# Editing a nanobody against a Geotrichum candidum HMG box protein

The target was an HMG box domain-containing protein from Geotrichum candidum: MLNFNARRSLISSFRSLVIGKPAAPAFSTSSPFALPKQAAASATKTKKPAKAKIVAKQPAKPKKPAKDPLKPKGRVTAYSFFLKAYAKEHNITKVTELGKAVGAAWKSMSPQERTKYEQLDREDKVRYEREREVYLKNKEATTPPKRSSPPYLYFFNENRNKILEANPGISFSDVAKRAGAQWRALSDSEKQPFVNLSKEAKVKYQQELEAFKQKQL

The starting nanobody, numbered sequentially along its chain: QVQLVESGGGLVQAGGSLRLSCAASGADFFILGMTWFRQAPGKEREFVAAVFWDDGLATYLPSVKGRFTISRDNAKNTVYLQMSSLKPEDTAVYYCGGAVVDDDDDGDPYYYWGQGTQVTVSS

The two are predicted to dock like this:
Amino acid sequence: MLNFNARRSLISSFRSLVIGKPAAPAFSTSSPFALPKQAAASATKTKKPAKAKIVAKQPAKPKKPAKDPLKPKGRVTAYSFFLKAYAKEHNITKVTELGKAVGAAWKSMSPQERTKYEQLDREDKVRYEREREVYLKNKEATTPPKRSSPPYLYFFNENRNKILEANPGISFSDVAKRAGAQWRALSDSEKQPFVNLSKEAKVKYQQELEAFKQKQL
Amino acid sequence: QVQLVESGGGLVQAGGSLRLSCAASGADFFILGMTWFRQAPGKEREFVAAVFWDDGLATYLPSVKGRFTISRDNAKNTVYLQMSSLKPEDTAVYYCGGAVVDDDDDGDPYYYWGQGTQVTVSS
Repeated sequence: MLNFNARRSLISSFRSLVIGKPAAPAFSTSSPFALPKQAAASATKTKKPAKAKIVAKQPAKPKKPAKDPLKPKGRVTAYSFFLKAYAKEHNITKVTELGKAVGAAWKSMSPQERTKYEQLDREDKVRYEREREVYLKNKEATTPPKRSSPPYLYFFNENRNKILEANPGISFSDVAKRAGAQWRALSDSEKQPFVNLSKEAKVKYQQELEAFKQKQL
Repeated sequence: QVQLVESGGGLVQAGGSLRLSCAASGADFFILGMTWFRQAPGKEREFVAAVFWDDGLATYLPSVKGRFTISRDNAKNTVYLQMSSLKPEDTAVYYCGGAVVDDDDDGDPYYYWGQGTQVTVSS
């Protein structure tokens, strides 16, 4: 029980399950992450957002995440060059057959033969580092700035550690509940420092967004 | 308005490794943190790991601590669960959950969870 300046202690009396600790009040009693026990609904055509504190309906079958087509191909090592050459020369397409044969051949390779693949390795390192440098510069130039946070998020991030220290083993969801309740109990003057942080971040965001838009021209 | 999509589950032998991903998409939301849960057949859902979004502070179920690592990528709104030294007991459907807020700034988070991804660890 937190009795810090009295009035906020009214929300602190939970005997919640300690995250990652055994033998405590059940996580399920305080879990906003609990899986809903709703009837299975086939919502294949739309996903409607909910502002309720309950979990939204599951979406239809998710698609595979898209690759970034501009990301350079990973670095190819000497062993990988040899593996590709060996597979091509022996017409081996099955991974299990390839692994055994290539591993043995690699271990027995003469220094002269190995030098060939080590040179390819060095050349590919140069290719990879150059392509990666270009990619990162372009990504930085084409990534819009992150939106500024609302005042509550500044409050949450500042106060969640205090809640964790005062309540060892408290669940994430109970931390969020307590932080939200504390925020709503604050006066406007008590909220003002966080409003100011949000306003400052918003000004900075707008400046960065304008600079970003000018670079895209 | 937020959608959570898990991926990376599958069949793996004991002692093996898997990496789960969960991407959050949508408009006008800010993540407070994300959580992995799991549910084995005939058992209650179990907390696995959680991460706070601003600094990556993580907490773990004791039985997975040292074997599993939760991490996040703020730019991609994605949480990861790197699982190693997997045991048959780790066989479950793994769900990602997220606590978010919107621009209303009322301190009441919205909670979302994904459809789950199956992890099967064979002996």

All structures here were computed, and every statement about binding rests on those predicted interfaces rather than on measurement.

## The CDR2 aspartates and CDR3

The first design, D54T/D55H/Y110W, sharply reduced predicted binding relative to the start. The binder's Asp54 and Asp55 had both formed salt bridges with the target's Arg160, and Asp54 also touched the target's Asn157, while Tyr110 had no consistent partner. The variant could not be placed reliably. Losing the negative charge beside an arginine was a plausible cause, though the edits were not separated.

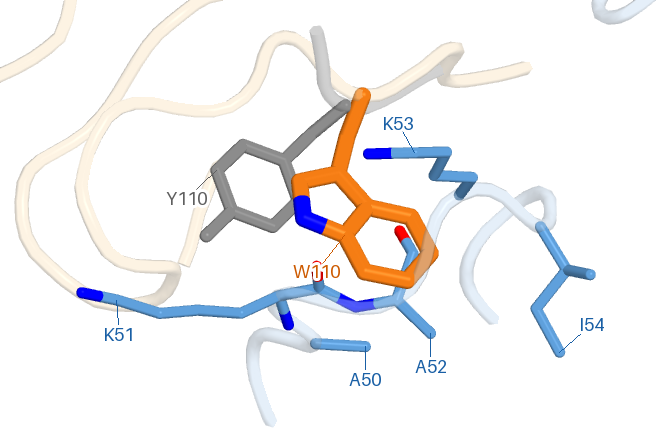
Y110W laid onto the earlier pose near the target's Lys51 to Ile54, with the old side chain gray, the new one orange and target residues blue. These views use one predicted model apiece and draw its polar contacts as dashes; the description keeps to bonds found in a majority of the models.

With A99I/P109S, predicted affinity rose. Ala99 had touched the target's Phe33 and Phe172; in a shifted pose, Ile99 lay against Phe172 and Ser173. Pro109 had only grazed the target's Ala176, whereas Ser109 met the target's Ile54 and made a backbone hydrogen bond with Val55. Isoleucine offers more nonpolar surface, and serine restores the backbone NH that proline lacks, so either could have helped. This became the running best.

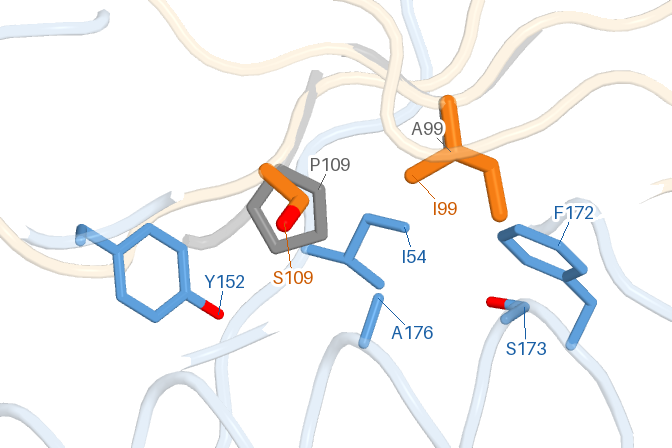
A99I/P109S near the target's Ile54, Phe172 and Ser173, with the old binder laid onto the new pose.

A58S/S109M was predicted to be severely damaging. Binder position 58 had no stable contact either way. Met109 kept the contacts with the target's Ile54 and Val55 and added Lys53 and Ala176 as the pose shifted, so the contacts did not explain the loss.

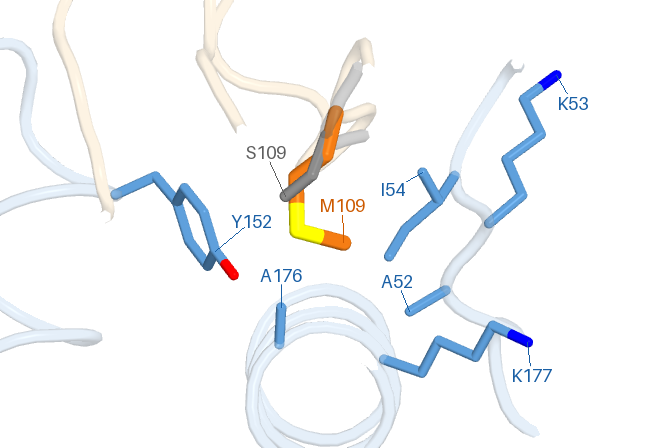
S109M beside the target's Lys53, Ile54 and Ala176.

## CDR1, CDR2 and their neighbors

Predicted binding was reduced by F30Y/I99A. Phe30 had rested along the target's loop from Arg147 to Pro150 and against Leu153; Tyr30 lost Ser148 and Ser149 from that set. Back as alanine, binder position 99 kept the target's Phe172 but not Ser173. Looser packing at either site may have been responsible.

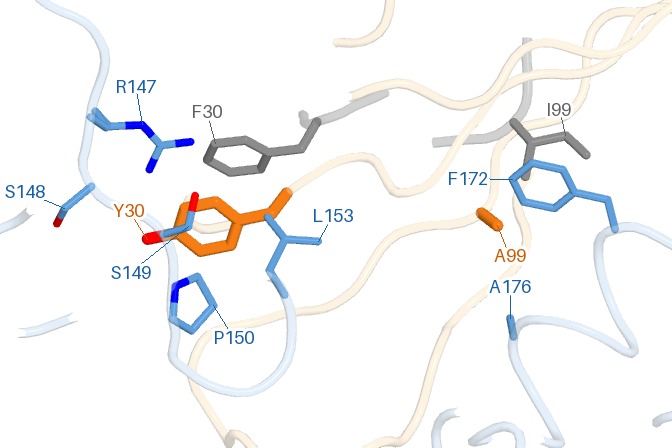
F30Y/I99A with the target's Arg147 to Pro150, Leu153 and Phe172.

For D54K/D55Y, predicted affinity fell. Both salt bridges to the target's Arg160 vanished, and the binder took a different pose, with Lys54 hydrogen-bonded to the backbone of the target's Lys215 and Tyr55 against Lys137, Asn138 and Ala141. Replacing an acidic pair with a lysine and a neutral ring probably made Arg160 a poor neighbor.

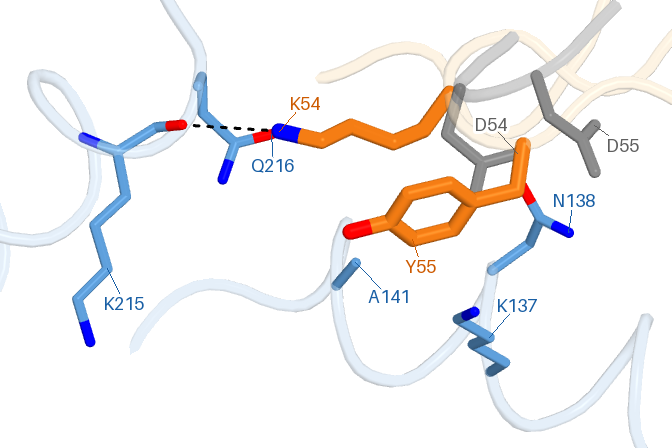
D54K/D55Y near the target's Lys137, Asn138, Ala141 and Lys215, with the old binder laid onto the new pose.

L32H/D106N brought a large drop in predicted affinity. Leu32 had sat against the target's Phe156 and Phe172; His32 kept Phe156 but traded Phe172 for Leu153 and Ala176. Asn106 preserved the backbone hydrogen bond to the target's Arg184, while the binder's Ser109 lost its contacts. A polar ring may have suited this nonpolar surface less well than leucine.

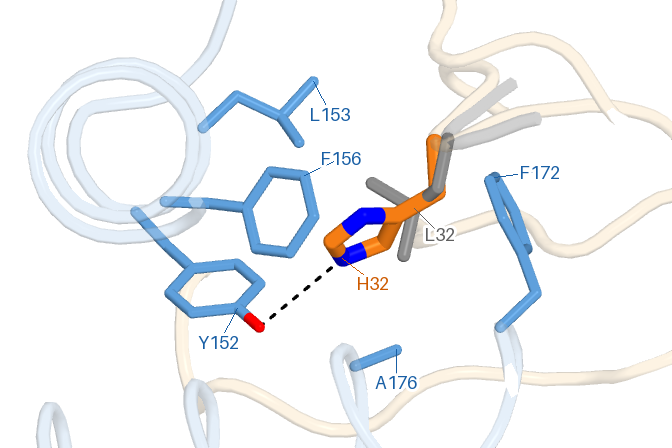
L32H among the target's Leu153, Phe156, Phe172 and Ala176.

D28Q/T59G left predicted binding essentially unchanged. Asp28's salt bridge with the target's Arg147 dwindled to a marginal contact from Gln28, and binder position 59 had no lasting partner before or after. The bridge seemed dispensable, although new contacts in the shifted pose, such as the binder's Trp113 on the target's Pro36, may have compensated. The edits were not kept.

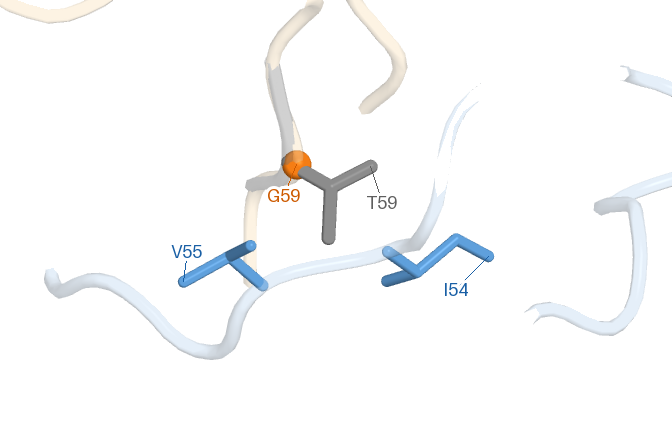
T59G near the target's Ile54 and Val55, with the old binder laid onto the new pose.

D28R/A58Y was predicted to be damaging. Arg28 lost touch with the target's Arg147, and Tyr58, like the alanine before it, found no regular partner. Since the design with neutral glutamine had been tolerated, repulsion between arginines was a likelier explanation than the missing bridge, though Tyr58 could also have contributed.

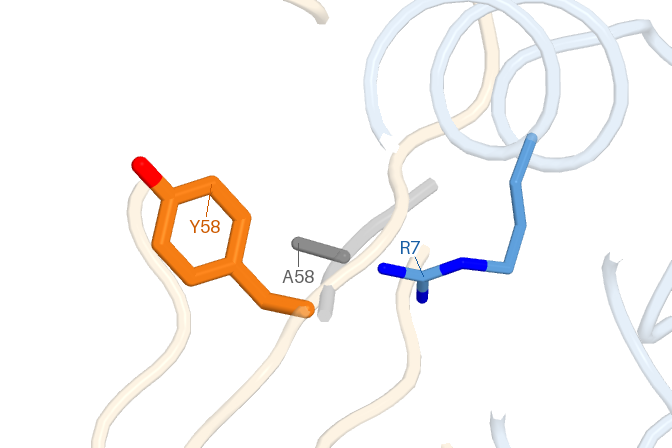
A58Y with the target's Arg7.

G33A/F52W improved predicted binding. Gly33 had only brushed the target's Phe172, and Ala33 now rested against it, as did the binder's Ala50. Trp52 kept the phenylalanine's contacts with the target's Phe156, Arg160, Leu164 and Phe172 and also reached Val175. An added methyl and a larger ring probably filled this mostly hydrophobic patch better. The pair was carried into the new running best.

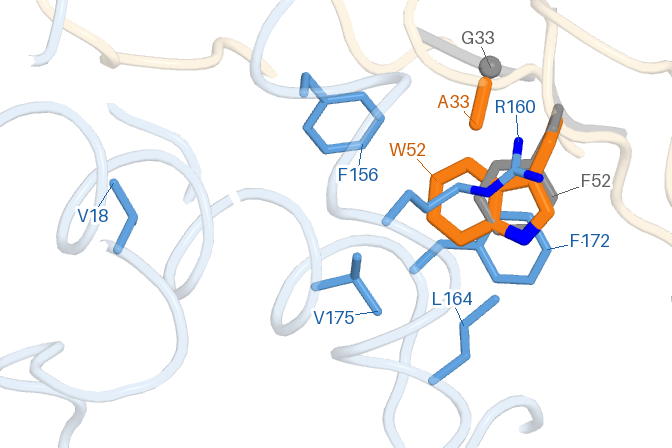
G33A/F52W against the target's Phe156, Arg160, Leu164, Phe172 and Val175.

## CDR3 and the helical face

D106F/Y110K was predicted to be tolerated, with no clear gain, and the running best stood. Despite a different pose, Phe106 retained the hydrogen bond to the target's Arg184, which used the binder's backbone and so needed no particular side chain. Lys110 gave up the tyrosine's contact with the target's Lys51, apparently at little cost.

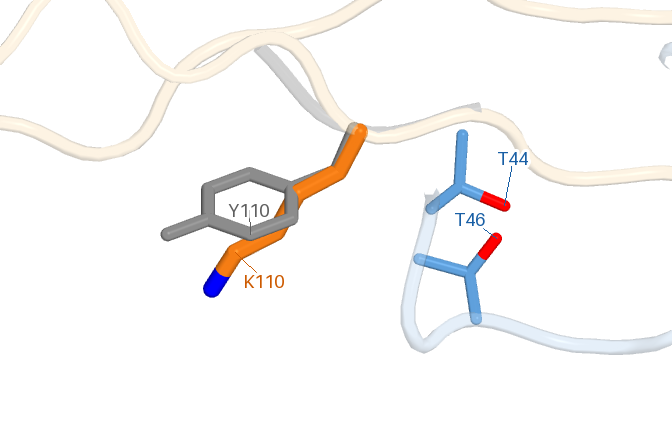
Y110K near the target's Thr44 and Thr46, with the old binder laid onto the new pose.

D54S/D106S/Y111D was predicted to be advantageous. Asp54 by then only leaned on the target's Asn157, and Ser54 formed a hydrogen bond with it. Ser106 lost the backbone bond to the target's Arg184. Asp111 exchanged the tyrosine's contact with the target's Pro36 for a hydrogen bond to Ser173. Short polar side chains may have fitted these polar partners well, and unlike the earlier designs that changed position 54, this one retained Asp55. All three edits entered the running best.

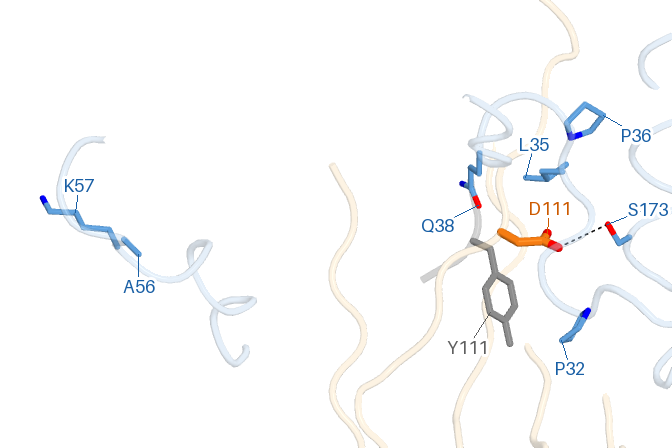
Y111D with the target's Pro36 and Ser173.

Predicted affinity fell steeply with W52K/D103Y. Trp52 had covered the patch around the target's Phe156 and Phe172, whereas Asp103 had only skimmed the target's Arg147. No dependable pose emerged. Lysine was the likelier culprit, since it removed the ring and brought a positive charge toward the target's Arg160.

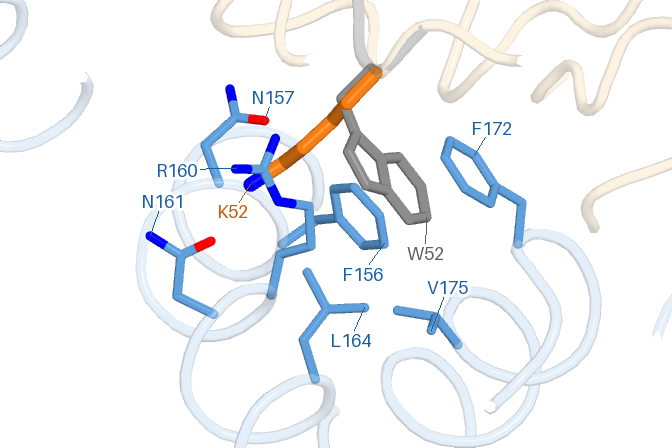
W52K laid onto the earlier pose among the target's Phe156, Arg160, Leu164 and Phe172.

D105E/S109L/D111E greatly reduced predicted binding. Asp105 had nestled against the target's Pro151 and Trp183, with hydrogen bonds to the Tyr152 backbone and to Trp183. In a different pose, Glu105 kept only Pro151. Leu109 made firmer contact with the target's Ala176 and Lys177, and Glu111 still bonded to Ser173. The unraveling at position 105 suggested that keeping the charge was not enough.

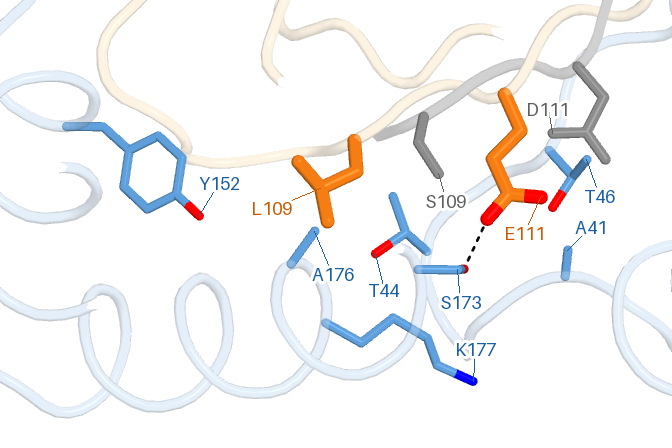
S109L/D111E beside the target's Ser173, Ala176 and Lys177.

With G107S/S109N, predicted binding was reduced. Both binder positions had made only glancing contacts. In a different pose, Ser107 touched the target's Tyr152 and Trp183 and hydrogen-bonded to Arg184, while Asn109 bonded to the backbone of the target's Ala176. These gains did not account for the outcome; the loop may have needed glycine's flexibility.

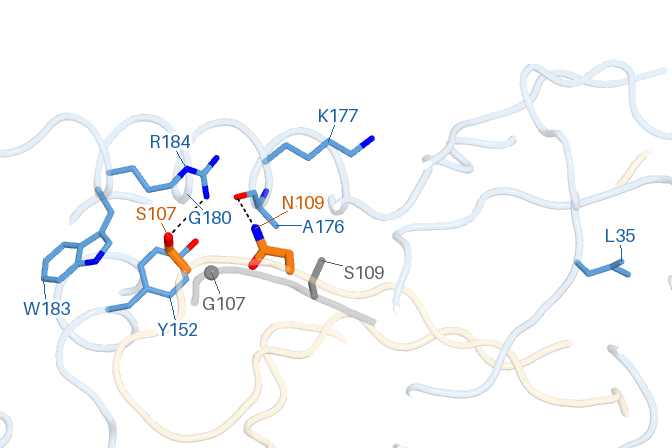
G107S/S109N near the target's Tyr152, Ala176, Trp183 and Arg184.

## Around the target's Phe156 and Phe172

A50L/W52E/S109Y was predicted to be highly damaging. Leu50 still met the target's Phe172, and Tyr109 spread over Ser173, Ala176 and Lys177. Glu52 gained a salt bridge with the target's Arg160 and kept Phe172, but lost Phe156, Leu164 and Val175. The hydrogen bonds from the binder's Ser54 and Asp111 also disappeared. An ion pair was apparently a poor substitute for tryptophan's broad nonpolar surface.

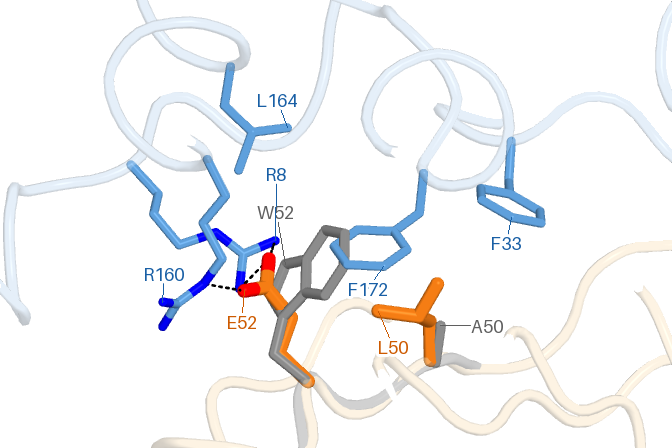
A50L/W52E near the target's Arg160, Leu164 and Phe172, with the old binder laid onto the new pose.

Under L32F/D105I, predicted affinity dropped far below that of the running best. Phe32 extended the leucine's contact with the target's Phe156 to Tyr152, Leu153 and Ala176. Ile105 retained only its backbone bond to the target's Trp183, having no polar side chain to offer the Tyr152 backbone. That loss may have mattered most, though a ring at position 32, like the earlier histidine, might also have been too bulky.

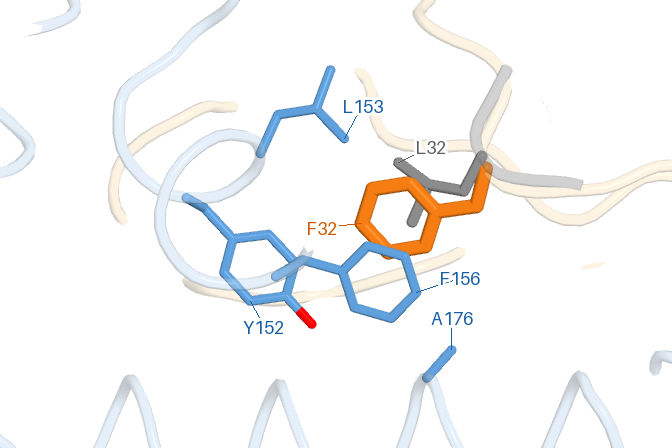
L32F among the target's Tyr152, Leu153, Phe156 and Ala176, with the old binder laid onto the new pose.

W52R/D108E reduced predicted binding drastically. It replaced both the tryptophan on the hydrophobic patch and the aspartate that formed a salt bridge with the target's Arg184, and the resulting pose was too uncertain to interpret. As with lysine and glutamate, a charged side chain at position 52 probably could not stand in for the ring.

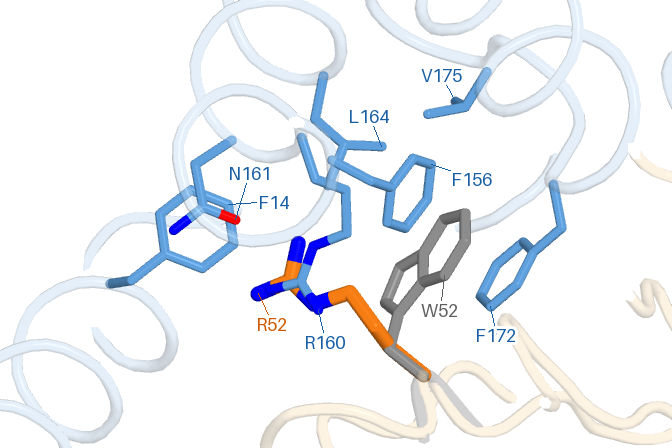
W52R laid onto the earlier pose among the target's Phe156, Arg160, Leu164 and Phe172.

## What the target wants from a binder

The best design overall carried G33A/F52W/D54S/A99I/D106S/P109S/Y111D. Its interface was confidently modelled, and its predicted binding was greatly improved over the start.

Its sequence: QVQLVESGGGLVQAGGSLRLSCAASGADFFILAMTWFRQAPGKEREFVAAVWWSDGLATYLPSVKGRFTISRDNAKNTVYLQMSSLKPEDTAVYYCGGIVVDDDDSGDSYDYWGQGTQVTVSS

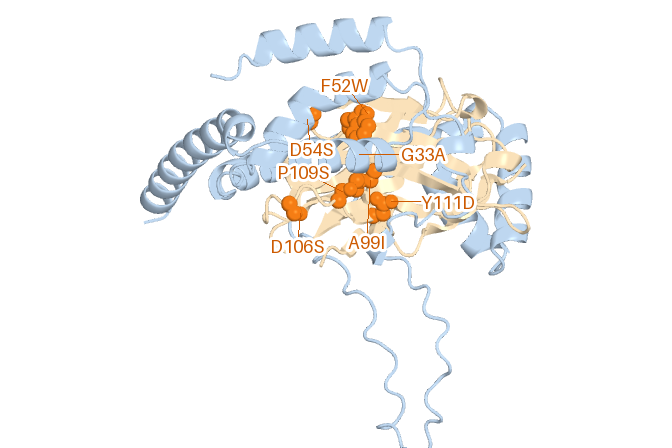
The whole final complex, with the target pale blue, the binder pale orange and side chains that differ from the start as orange spheres.

The predictions favored nonpolar coverage of the target's helical patch of Phe156, Leu164, Phe172 and Val175. On the binder, that meant a large aromatic at position 52, supported by Leu32, Ala33, Ala50 and Ile99, with Phe30 resting on the target's Pro150 and Leu153 nearby.

Around that core, they favored short polar side chains. The binder's Asp55 and Asp108 paired with the target's Arg160 and Arg184, Ser54 and Asp111 bonded to the target's Asn157 and Ser173, and Asp105 fitted against the target's Pro151, Tyr152 and Trp183. Binder positions 106 and 110 looked more permissive, as did 28 when made neutral.

The predictions argued against charge at binder position 52, positive residues facing the target's arginines, replacing Asp55 or Asp105, and enlarging Gly107 or Ser109. Because edits always came in groups, these preferences were inferences, and several designs showed that extra contacts alone need not raise predicted affinity.